The binder covers a mostly helical surface of an HPt domain-containing protein from Selenomonas, where hydrophobic side chains lie among polar and charged ones. All structures and outcomes here are computed, and none is measured.

Target sequence: MEQLEIKQILSDAGTDYNKGLERFMGNVALYHKFLLKFLDDSSFAKFKESFAASDMEQAAKSVHTLKGTAGNLSLMSLFTAADEMVQALRVGKSSQETGPLAEQVEKVYNETCEAIRKTIK

Starting minibinder: MLTKKEAREILKKGNENFIRFIRKLMPAGASEEAKKYLNEAEELLKKATPENTEQHRKFTETFVKGLAILDPEIAEEFKETMEKVIKAAE

In silico complex, binder last:
């Protein structure tokens, strides 16, 4: 798959591709390998499990890690969704407020991963 | 084309971001050997200045050992990239 097609797929899913590539020293192959490696990241799974169990200390740690990883790869839609959850947990918002934010993190996570998987083929 | 100034920024700031990212990808049961190389590489990077390319060669050699345990293909890509960046920074 050509670099331009990959850039378009990721950009449509909320990745700032040029910023991400810049962070990987302009090495297209290196950046793409780390995008694929993100599919193995466990931060979201840990967040989902902890949040469902009402373990908010672990949930906050996990989504904060997810936010940082997303930021480093310039997955900006995911970064934003994760950041909103980080902020809500930091100030102690209720489950009525954090539930929808958790759903948004999952939705954007799945969209981001789907876009990355498309770049393989 | 990398300018000397751009290459020197990559050697310091780019690699700081990169180590942080690699640590987040390490599973809890990651090899103690990989952790040791990454810790050593981070210490080398903290002492390095953008102008001292030999410090960055030392950093690269150490970091590549840790990366190779995690993913040999990523280690090779990083090594090749750093050879170009270090040359441009000289």
């Amino acid at each position: 798959m050509e670099q331009l097609e990959i850039k378009q797929i990721l950009s449509d899913a909320g990745t700032d591709y040029n910023k991400g590539l810049e962070r990987f020293m302009g090495n297209v192959a290196l950046y793409h390998k780390f995008l694929l490696k993100f599919l193995d990241d466990s931060s979201f799974a840990k967040f989902k499990e902890s949040f469902a169990a009402s373990d908010m200390e672990q949930a906050a740690k996990s989504v904060h890690t997810l936010k940082g990883t997303a930021g480093n790869l310039s997955l900006m839609s995911l970064f934003t969704a994760a950041d909103e959850m980080v902020q809500a947990l930091r100030v102690g918002k209720s489950s009525q407020e954090t539930g929808p934010l958790a759903e948004q993190v999952e939705k954007v996570y799945n969209e981001t991963c789907e876009a990355i998987r498309k770049t393989i083929k | 084309m990398l300018t000397k100034k751009e290459a020197r920024e990559i050697l310091k700031k780019g690699n700081e971001n990169f180590i942080r990212f690699i640590r987040k990808l390490m599973p809890a049961g990651a090899s103690e050997e990989a952790k040791k190389y990454l810790n050593e590489a981070e210490e080398l990077l903290k002492k390095a200045t953008p102008e001292n390319t030999e410090q960055h060669r030392k950093f690269t050699e150490t970091f590549v050992k840790g990366l190779a345990i995690l993913d040999p293909e990523i280690a090779e890509e990083f090594k090749e990239t750093m050879e170009k960046v270090i040359k441009a920074a000289e």

Each round mutates the working design, meaning the best one so far. Residues belong to the binder unless marked as the target's.

## Round 1: Asn17

Asn17 to Phe, in helix 1, gives a far better predicted binder. The start has no reliable docking position, whereas Phe17 rests against target Arg23, Phe24 and Asn72. The ring plausibly supplies an anchor that a small amide cannot, and it is kept.

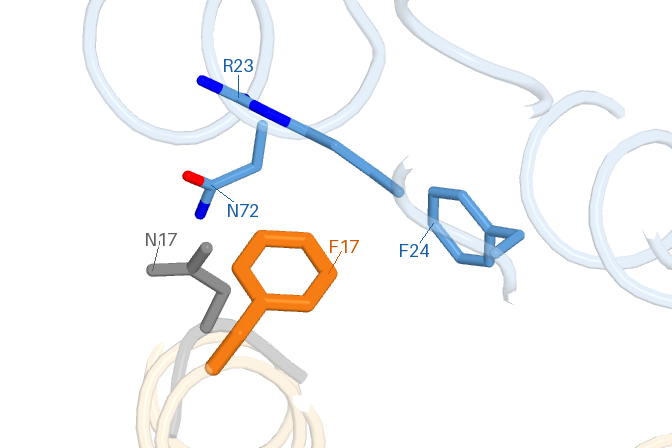
Asn17 to Phe, with the old side chain gray, the new one orange, and target Arg23, Phe24 and Asn72 blue. Each close-up shows one of several predicted models, with close polar atoms joined by dashes; the text goes by what most predictions agree on, which may be fewer bonds.

## Round 2: Phe17 and Leu25

The modeled complex suggests that Phe17 to Asp with Leu25 to Phe loosens binding. Phe25 reaches beyond target Phe34 to target Thr69 and Leu73, but Asp17 finds no lasting partner. Losing the aromatic anchor probably outweighs the extra packing, and both mutations are dropped.

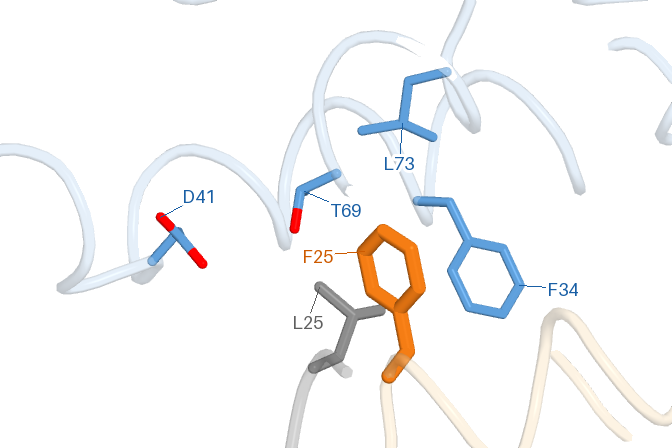
Leu25 to Phe beside target Phe34, Asp41, Thr69 and Leu73.

## Round 3: Lys24

For Lys24 to Asn, computed binding is about unaltered. Either side chain only grazes the area around target Gly68, Thr69 and Asn72, so Lys24 stays.

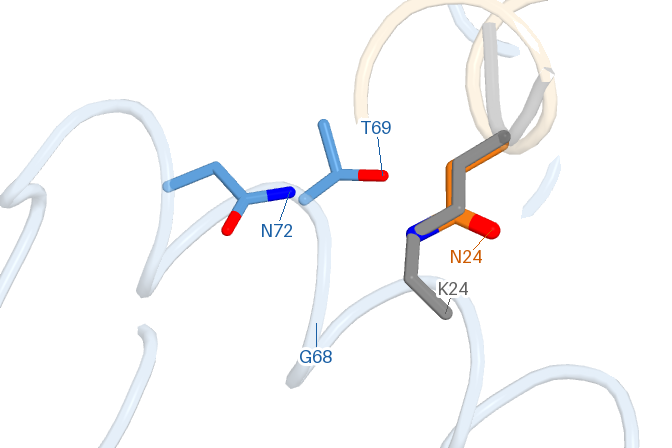
Lys24 to Asn near target Gly68, Thr69 and Asn72.

## Round 4: Phe21 and Ile22

With Phe21 to Leu and Ile22 to Ser, the complex is expected to form more readily. Leu21 retains target Phe24, Phe34 and Leu73 but releases target Thr69 and Asn72, while Ser22 only brushes target Phe34, where isoleucine packed. In helix 4, Glu73 now meets target Lys33, and Glu77 meets target Asn27. Less bulk on helix 1 may let helix 4 settle in. Both mutations carry forward.

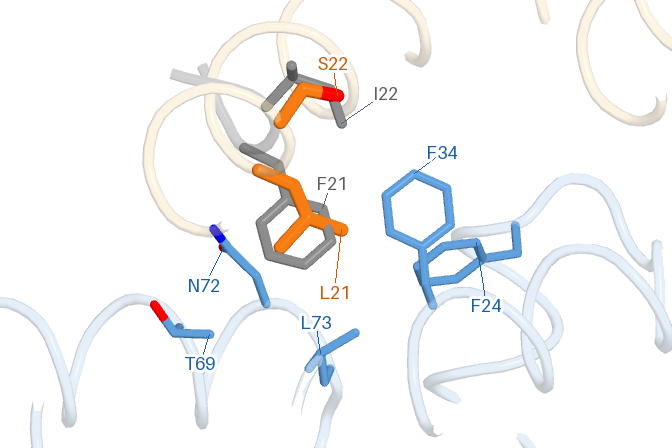
Phe21 to Leu and Ile22 to Ser with target Phe24, Phe34, Thr69, Asn72 and Leu73.

## Round 5: Lys24 and Pro27

Lys24 to Asn with Pro27 to Ala makes a far better predicted binder, and both are kept. Asn24 preserves the contact with target Gly68 and adds a hydrogen bond to target Asn72. Ala27 skims target Thr65, and Lys13 gains a salt bridge to target Glu22. Asn24 alone is neutral in round 3, so it may need the intervening mutations or the removal of proline, which disrupts helices.

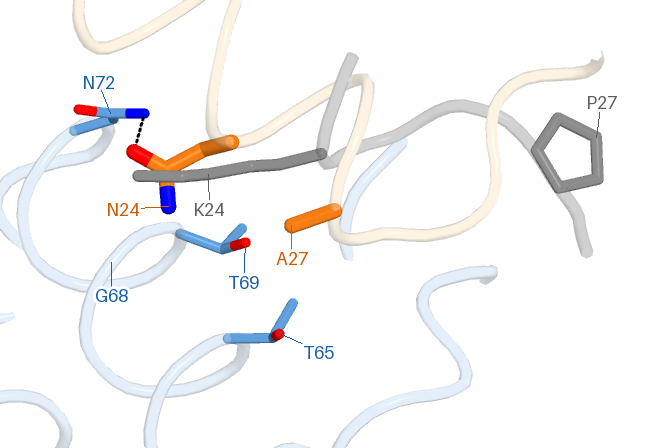
Lys24 to Asn and Pro27 to Ala with target Thr65, Gly68, Thr69 and Asn72.

## Round 6: Phe17 and Asn24

Modeling suggests that Phe17 to Ser with Asn24 to Ser greatly loosens binding. Ser17 loses the ring's packing, and Ser24 trades target Gly68 and Asn72 for a hydrogen bond to target Thr69. Either loss could be responsible, and neither serine is kept.

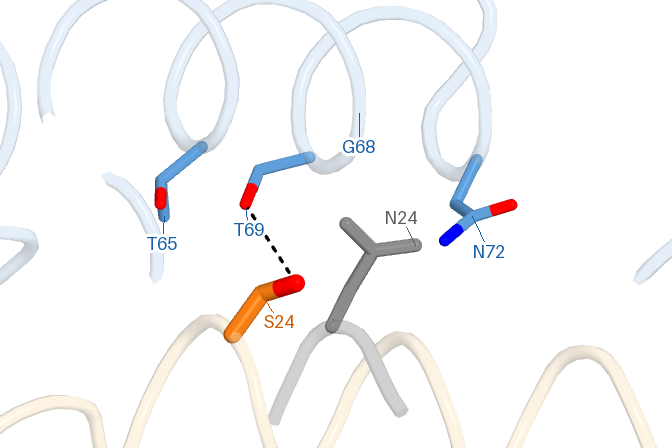
Asn24 to Ser near target Thr65, Gly68, Thr69 and Asn72.

## Round 7: Glu73 and Glu77

For Glu73 to Asp with Glu77 to Phe, computed binding is far weaker. Asp73 preserves the salt bridge to target Lys33, but Phe77 gives up target Leu30 and the hydrogen bond to target Asn27. That points tentatively to position 77, although Lys13 and Asn24 also lose contacts. Both glutamates stay.

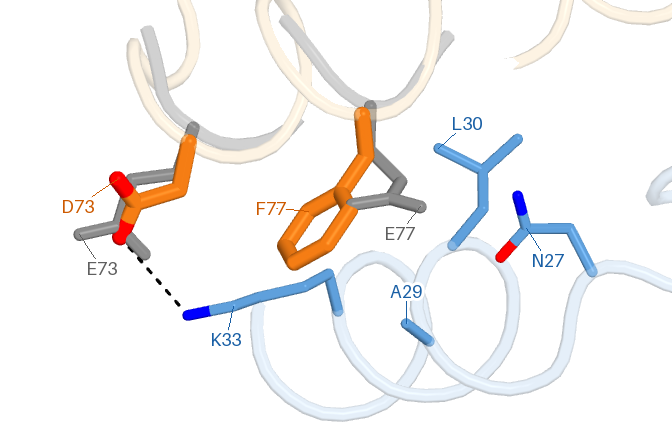
Glu73 to Asp and Glu77 to Phe with target Asn27, Ala29, Leu30 and Lys33.

## Round 8: Leu67

After Leu67 to Ala, in helix 3, the complex is expected to form much less readily. Leucine only brushes target Phe34, so losing that contact hardly explains the result. Lys13 and Asn24 lose their polar links too, suggesting that Leu67 helps position the helices. It is retained.

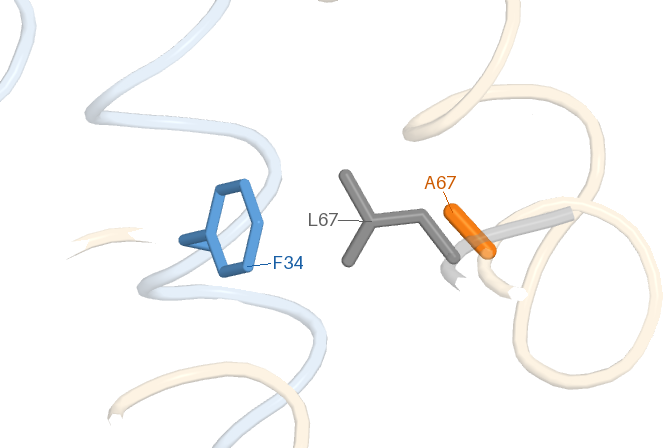
Leu67 to Ala near target Phe34.

## Round 9: Arg20 and Leu70

Arg20 to Asp with Leu70 to Ile gives a better predicted binder. Arg20 sits near the like charge of target Arg23, whereas Asp20 hydrogen bonds to target Asn72. Asn24 also gains a bond to the backbone of target Gly68. Position 70 loses a backbone hydrogen bond with target Lys37, so the swap at 20 seems the likelier cause. Both carry forward.

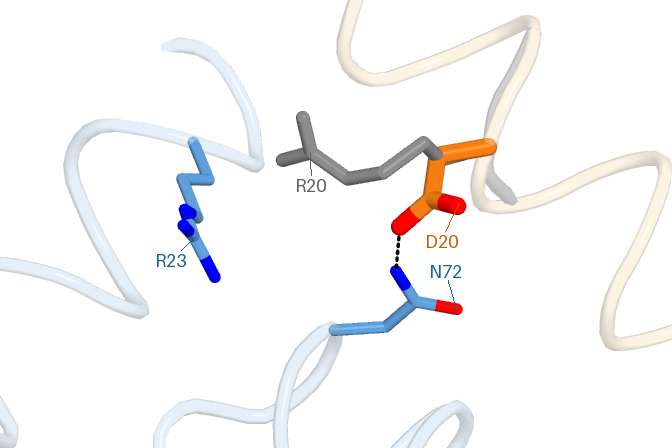
Arg20 to Asp with target Arg23 and Asn72.

## Round 10: Leu67 and Phe78

The model suggests that Leu67 to Met with Phe78 to Tyr loosens binding sharply. Met67 still grazes target Phe34, while Tyr78 holds target Leu30 but loses target Met25, and the Lys13 salt bridge goes. The hydroxyl may suit this greasy spot poorly, or methionine may disturb helix packing. Both are dropped.

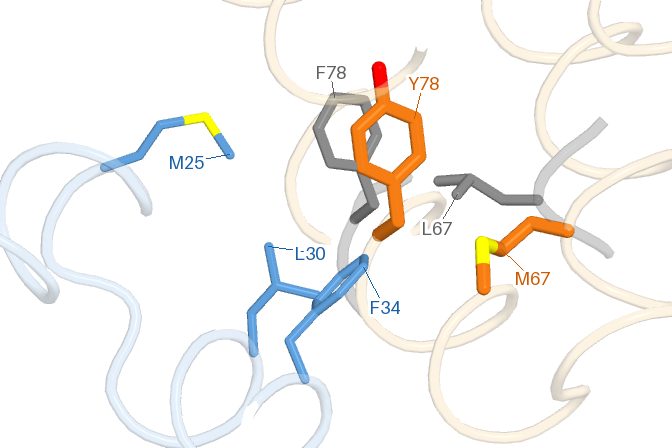
Leu67 to Met and Phe78 to Tyr with target Met25, Leu30 and Phe34.

## Round 11: Thr81

Computed binding for Thr81 to Val is essentially unchanged. The similarly sized valine still lies against target Met25 and Asn27. Hydrogen bonds from positions 77 and 81 to target Asn27 vanish, so they appear dispensable here. The working design keeps threonine.

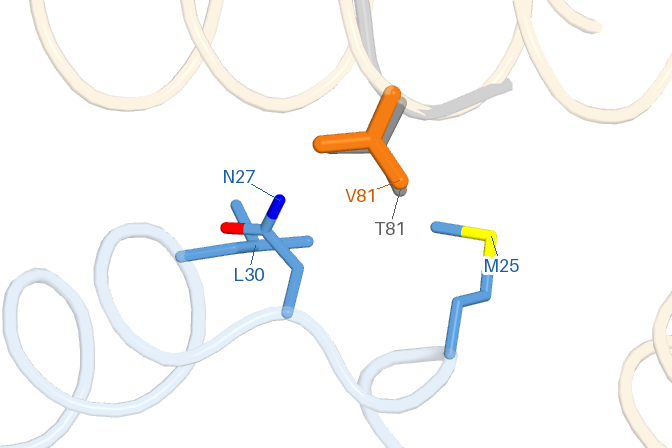
Thr81 to Val beside target Met25, Asn27 and Leu30.

## Round 12: Leu21 and Ala28

With Leu21 to Lys and Ala28 to His, the complex is predicted to form far less readily. Lys21 adds a hydrogen bond to target Asn72, and His28 bonds to target Asp41 and Thr69, but Asn24 shifts from target Gly68 and Asn72 to target Thr69. That shift, or a charge against target Phe34, may cost more than the new bonds return. Neither is kept.

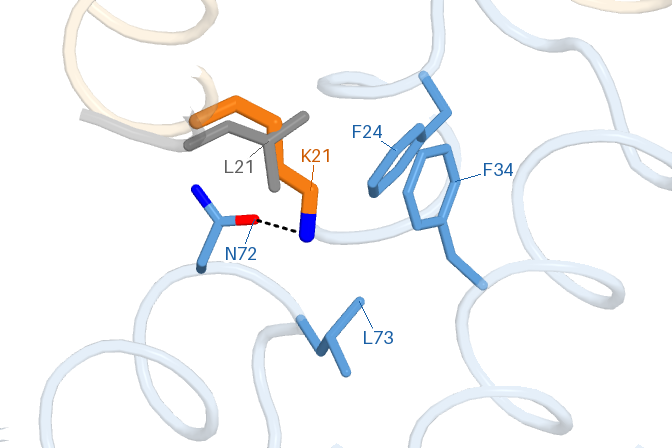
Leu21 to Lys among target Phe24, Phe34, Asn72 and Leu73.

## Round 13: Leu21 and Asn24

Leu21 to Gln with Asn24 to Thr makes a far worse predicted binder and is discarded. Both new residues hydrogen bond to target Asn72, but Asp20 no longer does, and Thr24 leaves target Gly68 for target Thr69. As in round 12, a polar residue beside target Phe34 and a rearranged bond network are both suspects.

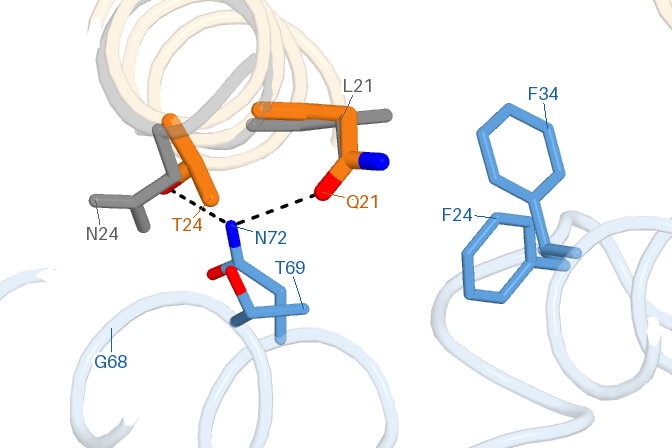
Leu21 to Gln and Asn24 to Thr with target Phe24, Phe34, Gly68, Thr69 and Asn72.

## Round 14: Asn24 and Glu77

In the model, Asn24 to Lys with Glu77 to Tyr greatly loosens binding. Lys24 forfeits the hydrogen bonds to target Gly68 and Asn72, and Tyr77 the one to target Asn27. Given round 11, the losses at 24 or the ring's bulk are likelier causes than that last bond. Both are dropped.

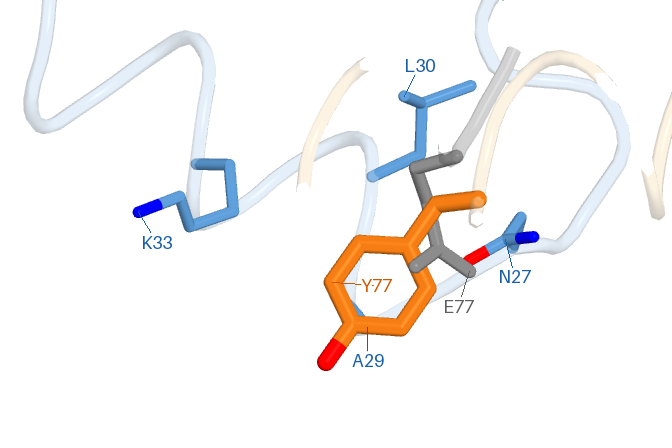
Glu77 to Tyr beside target Asn27, Ala29, Leu30 and Lys33.

## Round 15: Phe18 and Glu77

For Phe18 to Asp with Glu77 to Val, computed binding is weaker. Asp18 abandons target Met25, and the shorter Val77 keeps target Leu30 and Lys33 but misses target Asn27 and Ala29. Reduced coverage around this target loop may explain it. Neither carries forward.

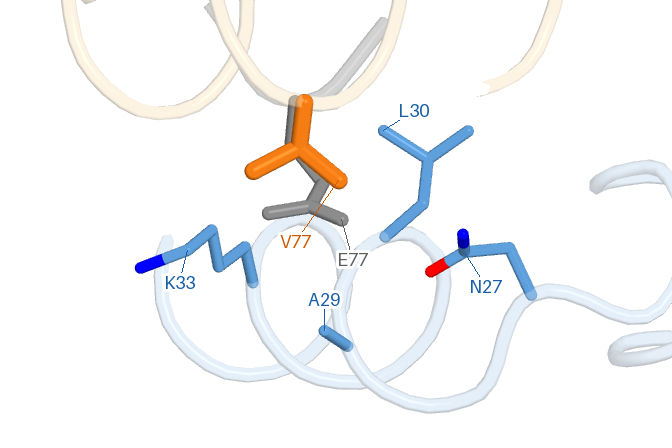
Glu77 to Val beside target Asn27, Ala29, Leu30 and Lys33.

## Round 16: Ile70 and Thr81

With Ile70 to Tyr and Thr81 to Met, the complex is expected to form much less readily. Tyr70 presses on target Lys37 and Met81 reaches target Leu30, but Lys13 loses its salt bridge and Asn24 its bond to target Gly68. The added bulk may displace helix 1, and both are dropped.

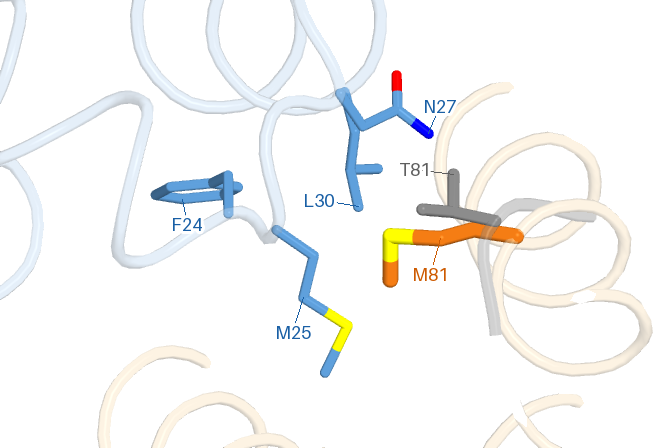
Thr81 to Met with target Phe24, Met25, Asn27 and Leu30.

## What the target wants

The best design overall comes from round 9 and is predicted to bind far better than the start: MLTKKEAREILKKGNEFFIDLSRNLMAAGASEEAKKYLNEAEELLKKATPENTEQHRKFTETFVKGLAIIDPEIAEEFKETMEKVIKAAE

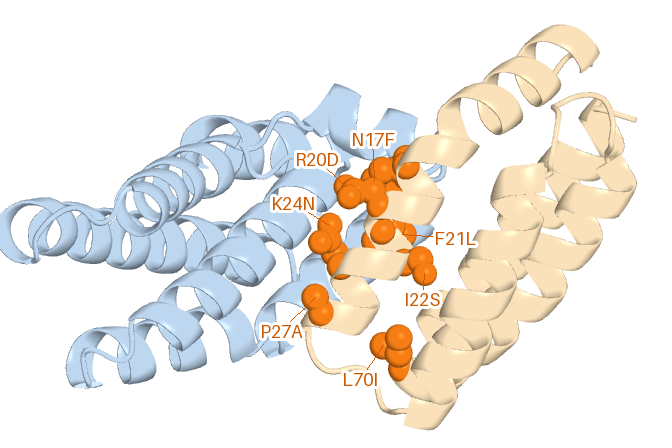
The final complex, with the target pale blue, the binder pale orange and side chains that differ from the start as orange spheres.

On helix 1, the predictions favor an aromatic ring at 17 against target Arg23 and Phe24, and a medium hydrophobic residue at 21 against target Phe34. Around these they favor Asp20 and Asn24 bonding to target Asn72, Lys13 pairing with target Glu22, and small residues at 22 and 27.

On helix 4, the favored design has Glu73 pairing with target Lys33, Ile74 against target Phe34, and Glu77 lying across target Ala29 and Leu30. Phe78 joins Phe18 around target Met25, and either threonine or valine suits 81. Leu67 in helix 3 matters despite making little direct contact.

The predictions disfavor small polar residues at 17, polar ones at 21, a positive charge at 20, alanine at 67 and aromatics at 77. Most of those lessons come from paired mutations, so they are less certain than the single changes at 17, 67 and 81.